Side-chain requirements of a minibinder for a bacterial Lon N-terminal domain-containing protein

The site on this target, a bacterial Lon N-terminal domain-containing protein, poses a mixed chemical problem. Its strands offer backbone groups that need hydrogen-bond partners, while its helices and loops intersperse hydrocarbon side chains with amides and charges. A 72-residue minibinder has to complement both kinds of surface with one fold.

Target sequence: MPSETTSIRVNFSRPFALFPLEGVVLLPHALLRLFIFEPRYRQMVEHALDSSGQIAMAVFKGESWKHDYHGNPPIRGAVCVGHIAQHEKLADGNYRIWLHGVCRARVKHESPPEGERLYREAMLEPIGTEEAPESELQMVRADLVELLRTPPLRDVAPVAQVLEQIEEQEEVPTSALLEVVALSVMPMLDDPKLQYRLLEEGNVFSRASILTQELSRIGSILRRADRQFDPEAPKGVSWN

Starting binder sequence: MKENKLFLYIGMKKDKGTDEYEVKQKKFNQTLDDLIDAWFEFKKDYFGDDFFESDEEIREFVEKMFFGEIKV

Structure prediction before any mutation:
Amino acid sequence: MPSETTSIRVNFSRPFALFPLEGVVLLPHALLRLFIFEPRYRQMVEHALDSSGQIAMAVFKGESWKHDYHGNPPIRGAVCVGHIAQHEKLADGNYRIWLHGVCRARVKHESPPEGERLYREAMLEPIGTEEAPESELQMVRADLVELLRTPPLRDVAPVAQVLEQIEEQEEVPTSALLEVVALSVMPMLDDPKLQYRLLEEGNVFSRASILTQELSRIGSILRRADRQFDPEAPKGVSWN
Amino acid sequence: MKENKLFLYIGMKKDKGTDEYEVKQKKFNQTLDDLIDAWFEFKKDYFGDDFFESDEEIREFVEKMFFGEIKV
Repeated sequence: MPSETTSIRVNFSRPFALFPLEGVVLLPHALLRLFIFEPRYRQMVEHALDSSGQIAMAVFKGESWKHDYHGNPPIRGAVCVGHIAQHEKLADGNYRIWLHGVCRARVKHESPPEGERLYREAMLEPIGTEEAPESELQMVRADLVELLRTPPLRDVAPVAQVLEQIEEQEEVPTSALLEVVALSVMPMLDDPKLQYRLLEEGNVFSRASILTQELSRIGSILRRADRQFDPEAPKGVSWN
Repeated sequence: MKENKLFLYIGMKKDKGTDEYEVKQKKFNQTLDDLIDAWFEFKKDYFGDDFFESDEEIREFVEKMFFGEIKV
């Protein structure tokens, strides 16, 4: 099949519903499957489906959410605009939704629940909208690809497979490659602080540096485990 | 057909004189299910049967790594 290019429109002149979660960071290109049962978030989904189909996934700041989950605990500044690609309204009124990450944004001004609206809203500004020319990204791309092709990361079969798929799909821009690699190796990058760093960083060179540095660190851990003759490597990696 | 398609976001341009952006995308050949399947097989080989009681448990473990908690 020929590749088809389509478009999503994102309007930053209007507020976005905020959907804060603990332990989950949505990145561009990613897909989350969510079961929605809380009345405030069911209303949020209904309102979004009646409009743009877009909400902003946010991240709780600190630990206040443990004691104030049903209130308005503070959130971190970076969010991901997500598009509800599909939904199911269940017999009990709950929802199952499929949320695609579209783009990075920063909270400009937050509005608490008010009147009939049960959920938080924010005015957002996009981040990472300026793109470096692909010619300036060649070295960054080559360094990342070489890392993934080199033992020990090459010997992690899912890593090798995703790189092969990226290479088979022609004309993947470096910015898109970074996002797909981050998604594809997420089980090795299972650190919420790292995931949020990737979300908040709008600069493609900085994101590439973060990702490459962490994959190099994981590679070093895997290399040391292999030298100790551990047929169940990489047990020394904390990525559960 | 499964709804776990992935998309490459290949450009984001502001419409002149507005706060609206056009975000261009195209389908990625690998789906999220393909990624989950690859990690499922790797985790199954790596941990063996001693850690998990069933293939369903392994798959749930892998899906949690990509989706996080899915109930709210």

All structures and binding effects here are computed predictions, and experiments might show otherwise. Each step mutates the working design, meaning the best binder so far. Mutations always refer to the binder, and target residues are identified as such.

Bearing Y46L/E63M, the binder of step 1 is predicted to bind far less strongly than the starting design. In the first helix, Y46 rests against target K235, whereas leucine finds no lasting partner. Position 63, in the second helix, makes no steady contact as either residue. The shorter reach of leucine may be responsible, although the two mutations are not separated. Neither is kept.

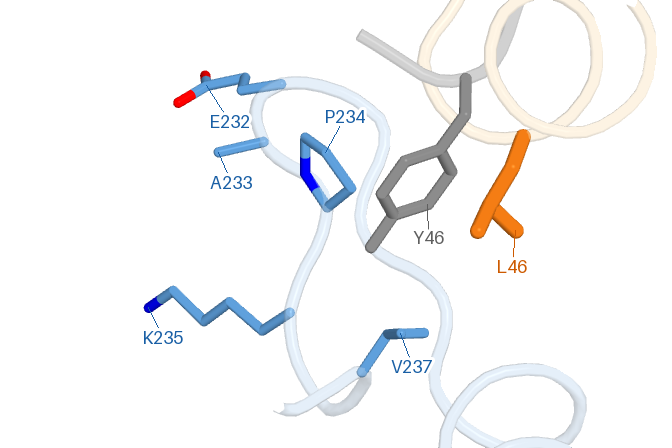
Y46L near target P234, K235 and V237, with the old side chain gray, the new one orange and target residues blue. Here and below, any dashes link polar atoms that lie close in one sampled model; the description keeps to bonds found in a majority of the models.

Relative to the working design, E3K/D15I in step 2 leaves the predicted association about the same. Loop residue 3 exchanges its contact with target Q86 for a salt bridge to target E88 and packing against target W98. Loop residue 15 still touches target R9 but loses its salt bridge there. One ion pair may offset the other, and the starting design is retained.

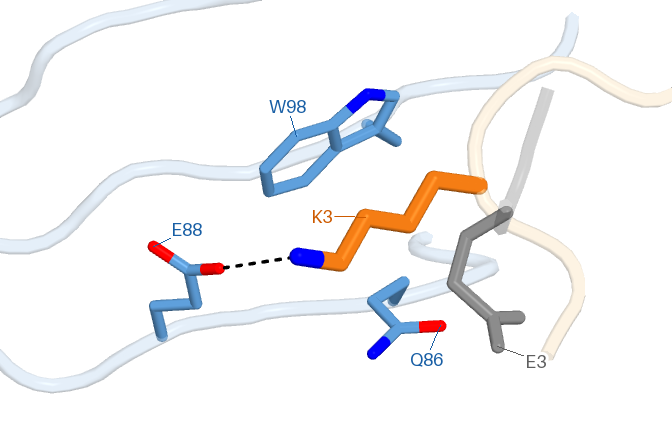
E3K with target Q86, E88 and W98.

Step 3 introduces E20D/V23P, and the computed verdict is strongly destabilizing for binding. In the second strand, E20 forms a salt bridge with target R9, while V23 pairs its backbone with target I8 and touches target V102. The variant cannot be placed reliably on the target. Proline lacks an amide hydrogen and plausibly disrupts strand pairing, though the shorter aspartate may contribute. Both are discarded.

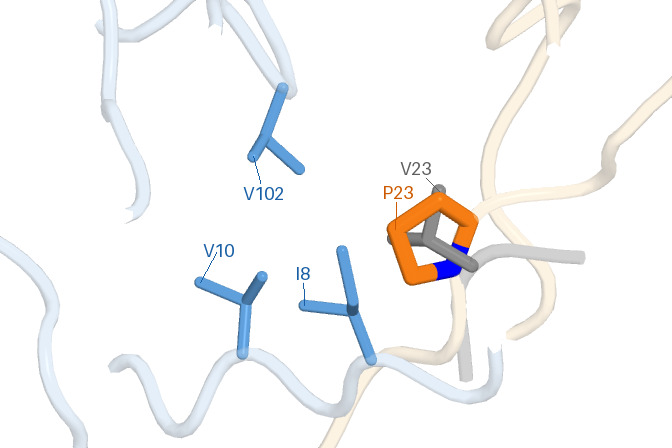
V23P with target I8, V10 and V102.

In this binder, K26R/E63Y, step 4, sharply reduces predicted binding. K26, in the second strand, only grazes target residues 3–5 and 169–171, and E63 has no stable partner on the target. No dependable binding geometry emerges for the variant, and the sparse original contacts do not explain the loss. The working design stands.

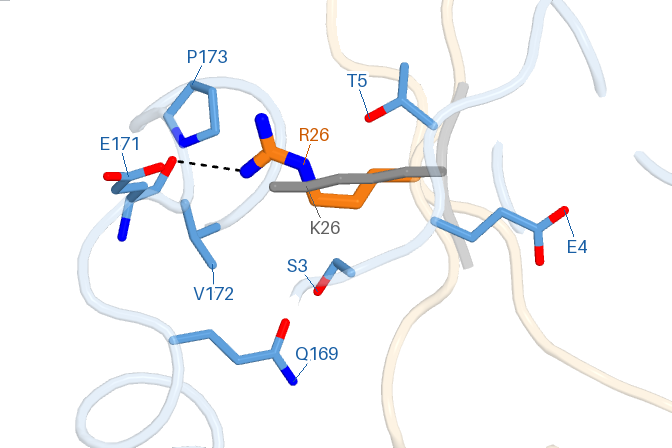
K26R near target S3, E4, T5, Q169 and E171.

As a result of L8F/M65Q in step 5, much of the predicted affinity is lost. In the first strand, F8 preserves the leucine's contacts with target H29 and A176 but trades target V172 for V180. In the second helix, Q65 lies against target P187, as methionine did. A bulkier ring may fit poorly, or a polar amide may be a poor partner for proline's hydrocarbon ring. The pair is dropped.

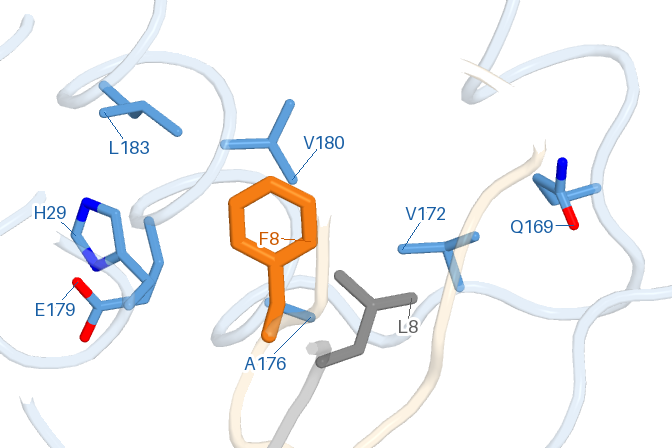
L8F among target H29, V172, A176 and V180.

With Q25L/M65K, the binder of step 6 is expected to bind far more weakly. Q25, in the second strand, pairs its backbone with target T6 and also hydrogen-bonds to it through the side chain, which leucine cannot do. Lysine brings a charge to the position facing target P187. Either could be costly, but the modelled complex is too uncertain to show new contacts. Neither is adopted.

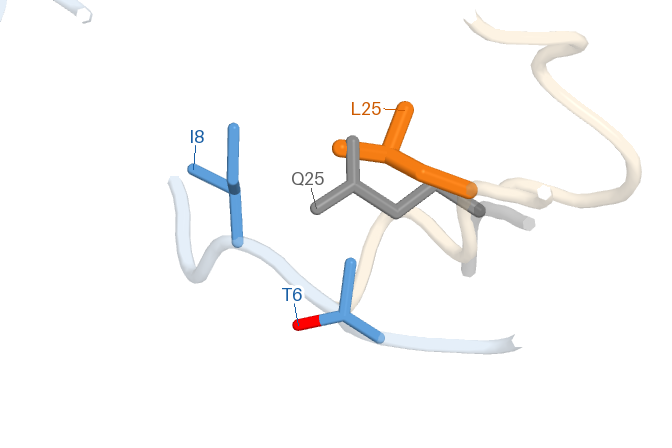
Q25L beside target T6 and I8.

Compared with the working design, Y21F/F67V in step 7 greatly weakens the modelled association. Y21, in the second strand, pairs with the backbone of target V10 and nestles against target F12, P126 and T129. Loop residue F67 covers target L32 and R33. The variant has no credible placement, so the missing hydroxyl at 21 and the missing ring at 67 both remain possible causes. Both mutations are set aside.

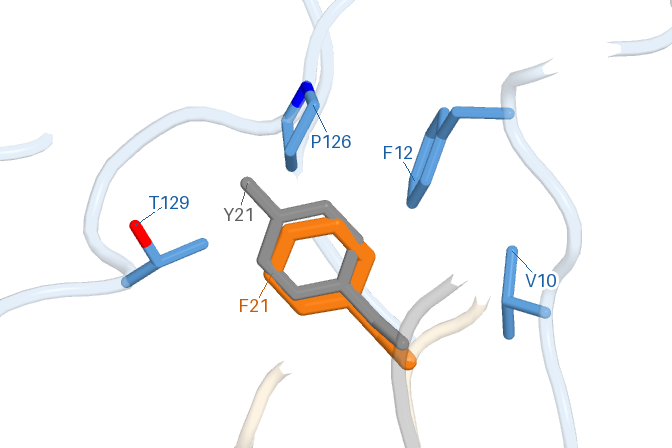
Y21F with target V10, F12, P126 and T129.

For K5R/L6F, step 8, the predicted effect on binding is strongly destabilizing. Loop residue 5 loses its backbone hydrogen bond to target H100. In the first strand, F6 keeps the leucine's contact with target L183 and adds target L31, but binder N4 releases target L31 and W98, and binder F66 leaves target L183. The larger ring may displace its own neighbours. The starting design remains in place.

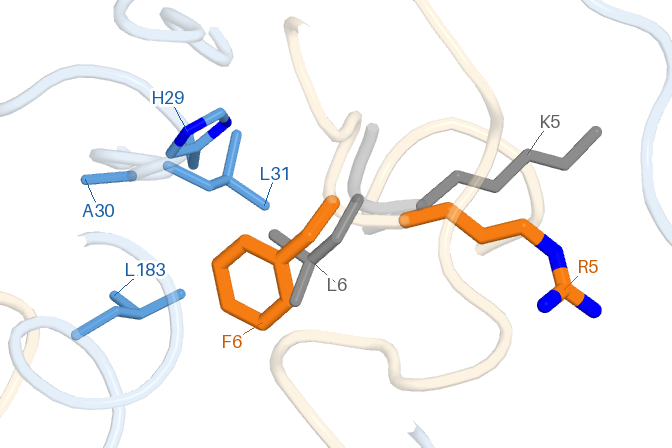
L6F and K5R near target H29, A30, L31 and L183.

In step 9, V23I/Q30L boosts predicted binding. I23 preserves the backbone pairing with target I8, and its side chain now meets target I8 and C103 instead of V102. In the loop before the first helix, Q30 touched only target Q165, whereas L30 spans target Q161, V162 and Q165. Added hydrocarbon probably buries more surface at both sites, although neither mutation can be credited alone. Both enter the working design.

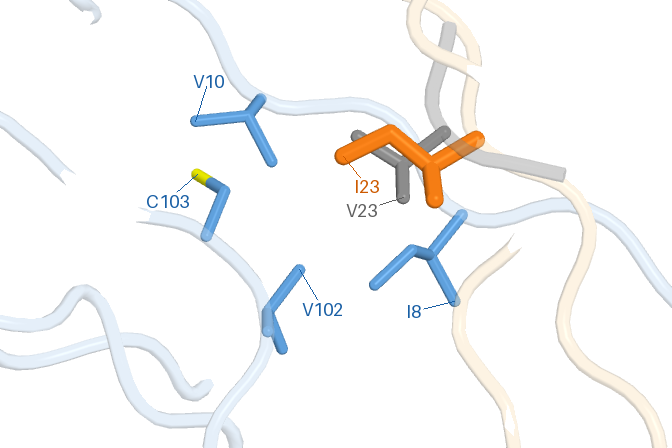
V23I with target I8, V10, V102 and C103.

As a result of D19L/F66T in step 10, computed affinity falls steeply. The binder shifts on the target: loop residue 19 pairs its backbone with target V10 instead of F12, and binder Y21 now pairs with target I8, which suggests that the strand slips by two residues. In the second helix, F66 lay against target P187, which the small, polar threonine scarcely reaches. Either the slip or the lost packing could matter, and the pair is rejected.

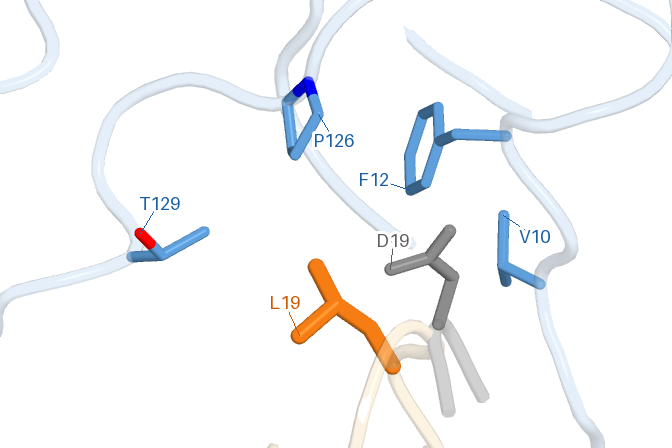
D19L near target V10, F12 and P126, with the old binder superimposed on the new pose.

Bearing F28I/F42V, the binder of step 11 is predicted to bind less strongly. Loop residue F28 fits against target Q165, I166 and V180, while isoleucine merely brushes target Q169. In the first helix, F42 contacts target V156, while valine only skims target A157 and P158. These smaller, branched side chains appear unable to span the distance that the rings cover. Both phenylalanines stay.

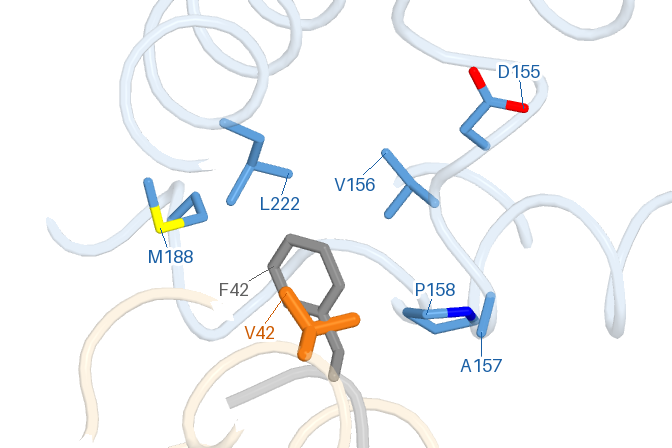
F42V beside target V156, A157 and P158.

Relative to the working design, F42Y/F66L in step 12 weakens the predicted association. Y42 retains target V156 and adds target M188, and L66 still meets target P187, so the local contacts offer no clear explanation. Burying a hydroxyl or reducing the nonpolar surface at 66 may carry a cost. Elsewhere, binder K24 loses a salt bridge to target E171. Neither mutation is carried forward.

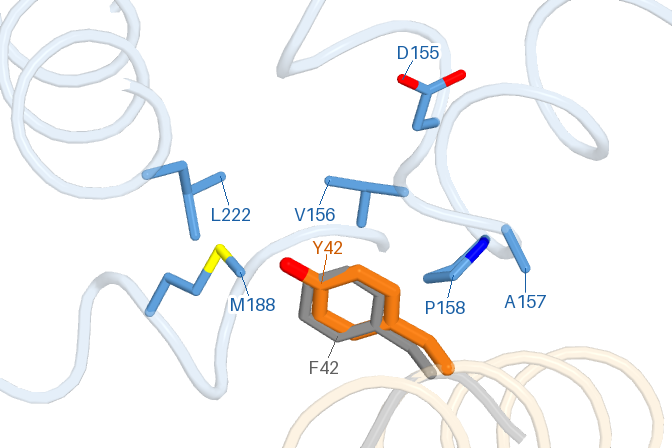
F42Y with target V156, P158 and M188.

Step 13 introduces K26R/M65A, and the computed verdict is stabilizing for binding. In the working design, K26 hydrogen-bonds to the backbone of target E170 and forms a salt bridge with target E171. R26 bonds to the backbone of both, as suits a guanidinium group with several donors. M65 has by now no steady contact, whereas A65 sits against target P187. Binder F66 also gains target L183 and M186, and binder Y46 hydrogen-bonds to target D226.

Alanine may let the second helix settle closer than the longer methionine, glutamine or lysine would, but its effect is not isolated. Because K26R also appears in step 4, that loss may reflect E63Y or the different background. K26R/M65A joins the working design.

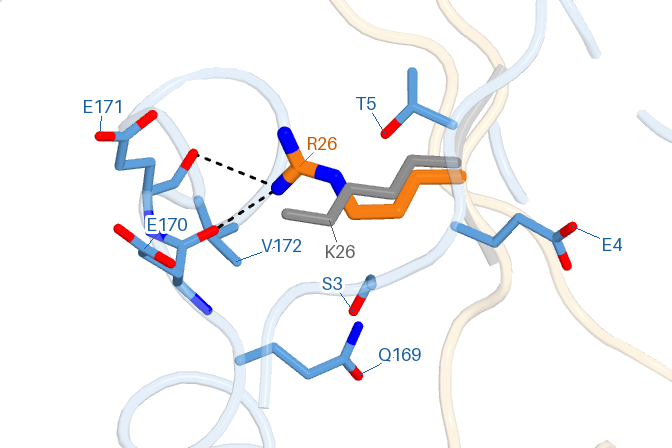
K26R with target Q169, E170 and E171.

In this binder, F42Y/F67L, step 14, reduces modelled binding. Y42 touches target V156 just as phenylalanine does, with no target partner for its hydroxyl. Residue 67 gives up its packing against target V24 and L32 and makes a backbone hydrogen bond to target R33, while binder G68 loses one to the same residue. The lost aromatic packing is a plausible cause, though F42Y also accompanies the decline in step 12. Neither is kept.

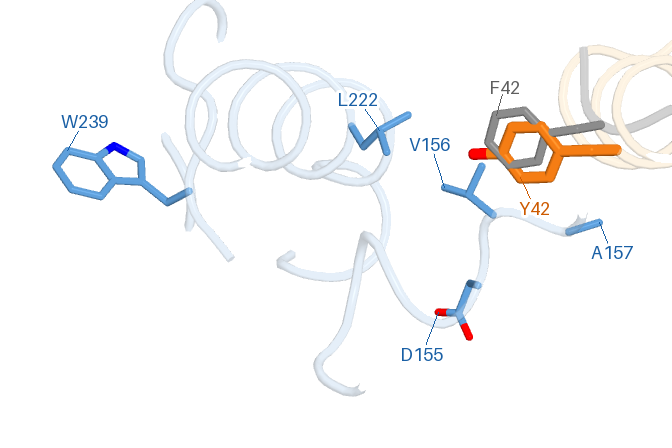
F42Y near target V156, L222 and W239.

As a result of Q25F/F67L in step 15, predicted affinity declines. F25 maintains the backbone pairing with target T6 and lies across target T6, S7 and I8, but forfeits the side-chain hydrogen bond. L67 leans on target R33 instead of V24 and L32. The added ring contact seemingly does not repay these losses, and binder Y9 also withdraws from target I8, H100 and G101. The working design is unchanged.

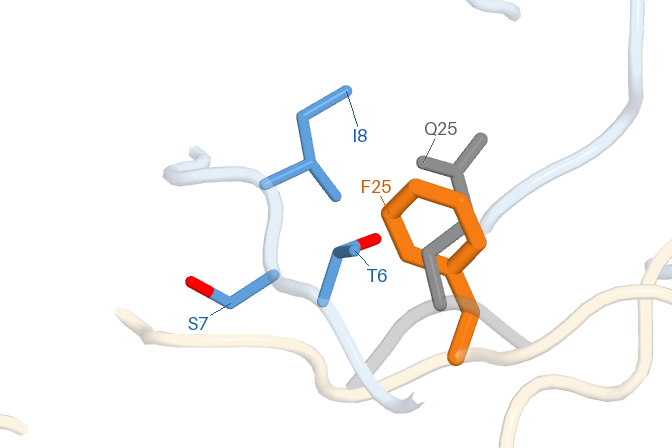
Q25F with target T6, S7 and I8.

Carrying L8V/F67L, the binder of step 16 is expected to bind far less strongly. Residue 8 moves from target V172 to target H29 and A176, and L67 again exchanges side-chain packing for a backbone hydrogen bond to target R33. Binder E3 and N4 lose their hold on target Q86, L31 and W98. The drop exceeds those of the earlier F67L pairs, suggesting that valine at 8 adds its own penalty. Both are discarded.

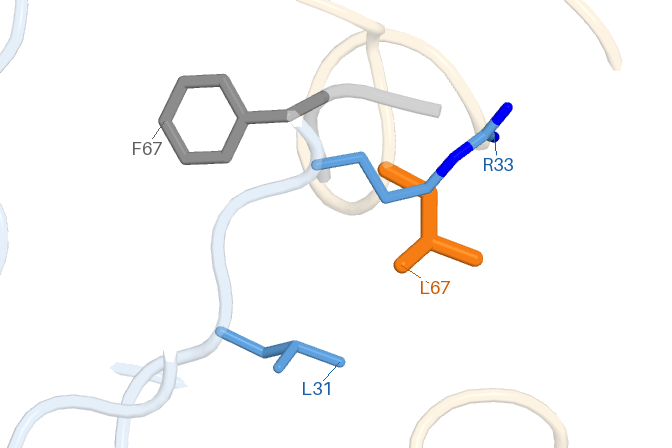
F67L beside target L31 and R33, with the old binder superimposed on the new pose.

Relative to the working design, F7L/F67L in step 17 greatly weakens the computed association. In the first strand, L7 still touches target H100. L67 leaves target V24 and L32 for target L31 and R33, pairing with the backbone of the latter. Binder E3 and N4 lose the same contacts as in step 16, so the ring at 7 may help position the N-terminal segment. The pair is not retained.

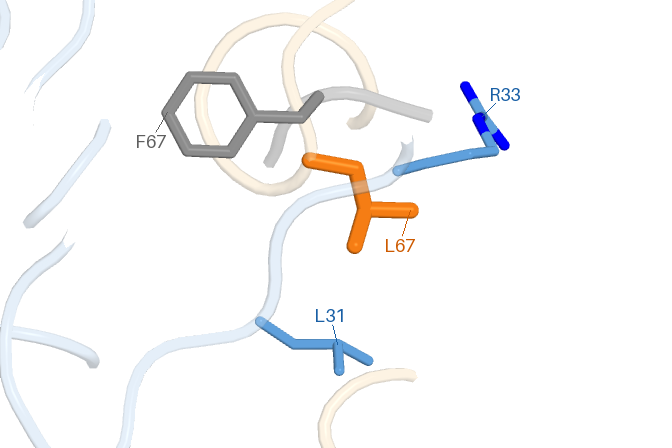
F67L with target L31 and R33, the old binder overlaid on the new pose.

The best design overall is that of step 13, which carries V23I/K26R/Q30L/M65A and is predicted to bind far more strongly than the starting binder.

Final binder sequence: MKENKLFLYIGMKKDKGTDEYEIKQRKFNLTLDDLIDAWFEFKKDYFGDDFFESDEEIREFVEKAFFGEIKV

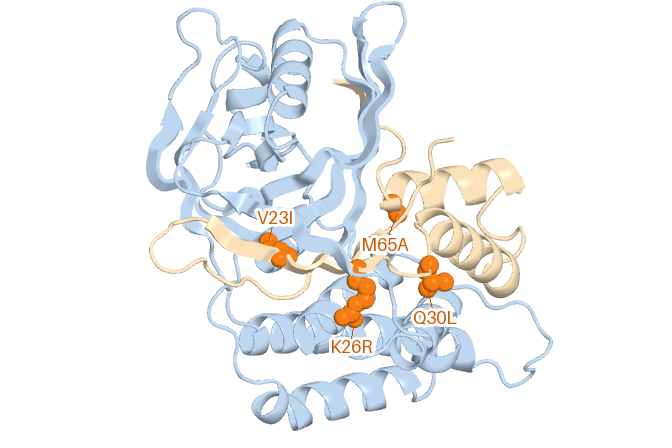
The final complex, with the target pale blue, the binder pale orange and side chains that differ from the start as orange spheres.

The predictions favor a binder that pairs its backbone with two stretches of the target. Binder residues 19, 21, 23 and 25 run along target F12, V10, I8 and T6, while binder I70 and V72 pair within target R33 to E38. Nonpolar side chains fill much of the remaining interface. Binder Y9 lies against target H29 and H100 to V102, and binder W39, never mutated here, sits among target V156, P158, P187, M188 and W239.

The favored side chains are aliphatic at 23 and 30 (isoleucine and leucine), a hydrogen-bond donor such as arginine at 26, and small and nonpolar at 65, opposite target P187. The predictions also favor keeping phenylalanine at 7, 28, 42, 66 and 67, tyrosine at 21 and 46, leucine at 6 and 8, aspartate at 19 and glutamine at 25. They disfavor proline within the pairing strand, long polar residues at 65, and smaller replacements for the interface aromatics, while new rings at 6, 8 and 25 also accompany losses. Because every mutation is tested alongside another, these preferences for individual positions remain inferences.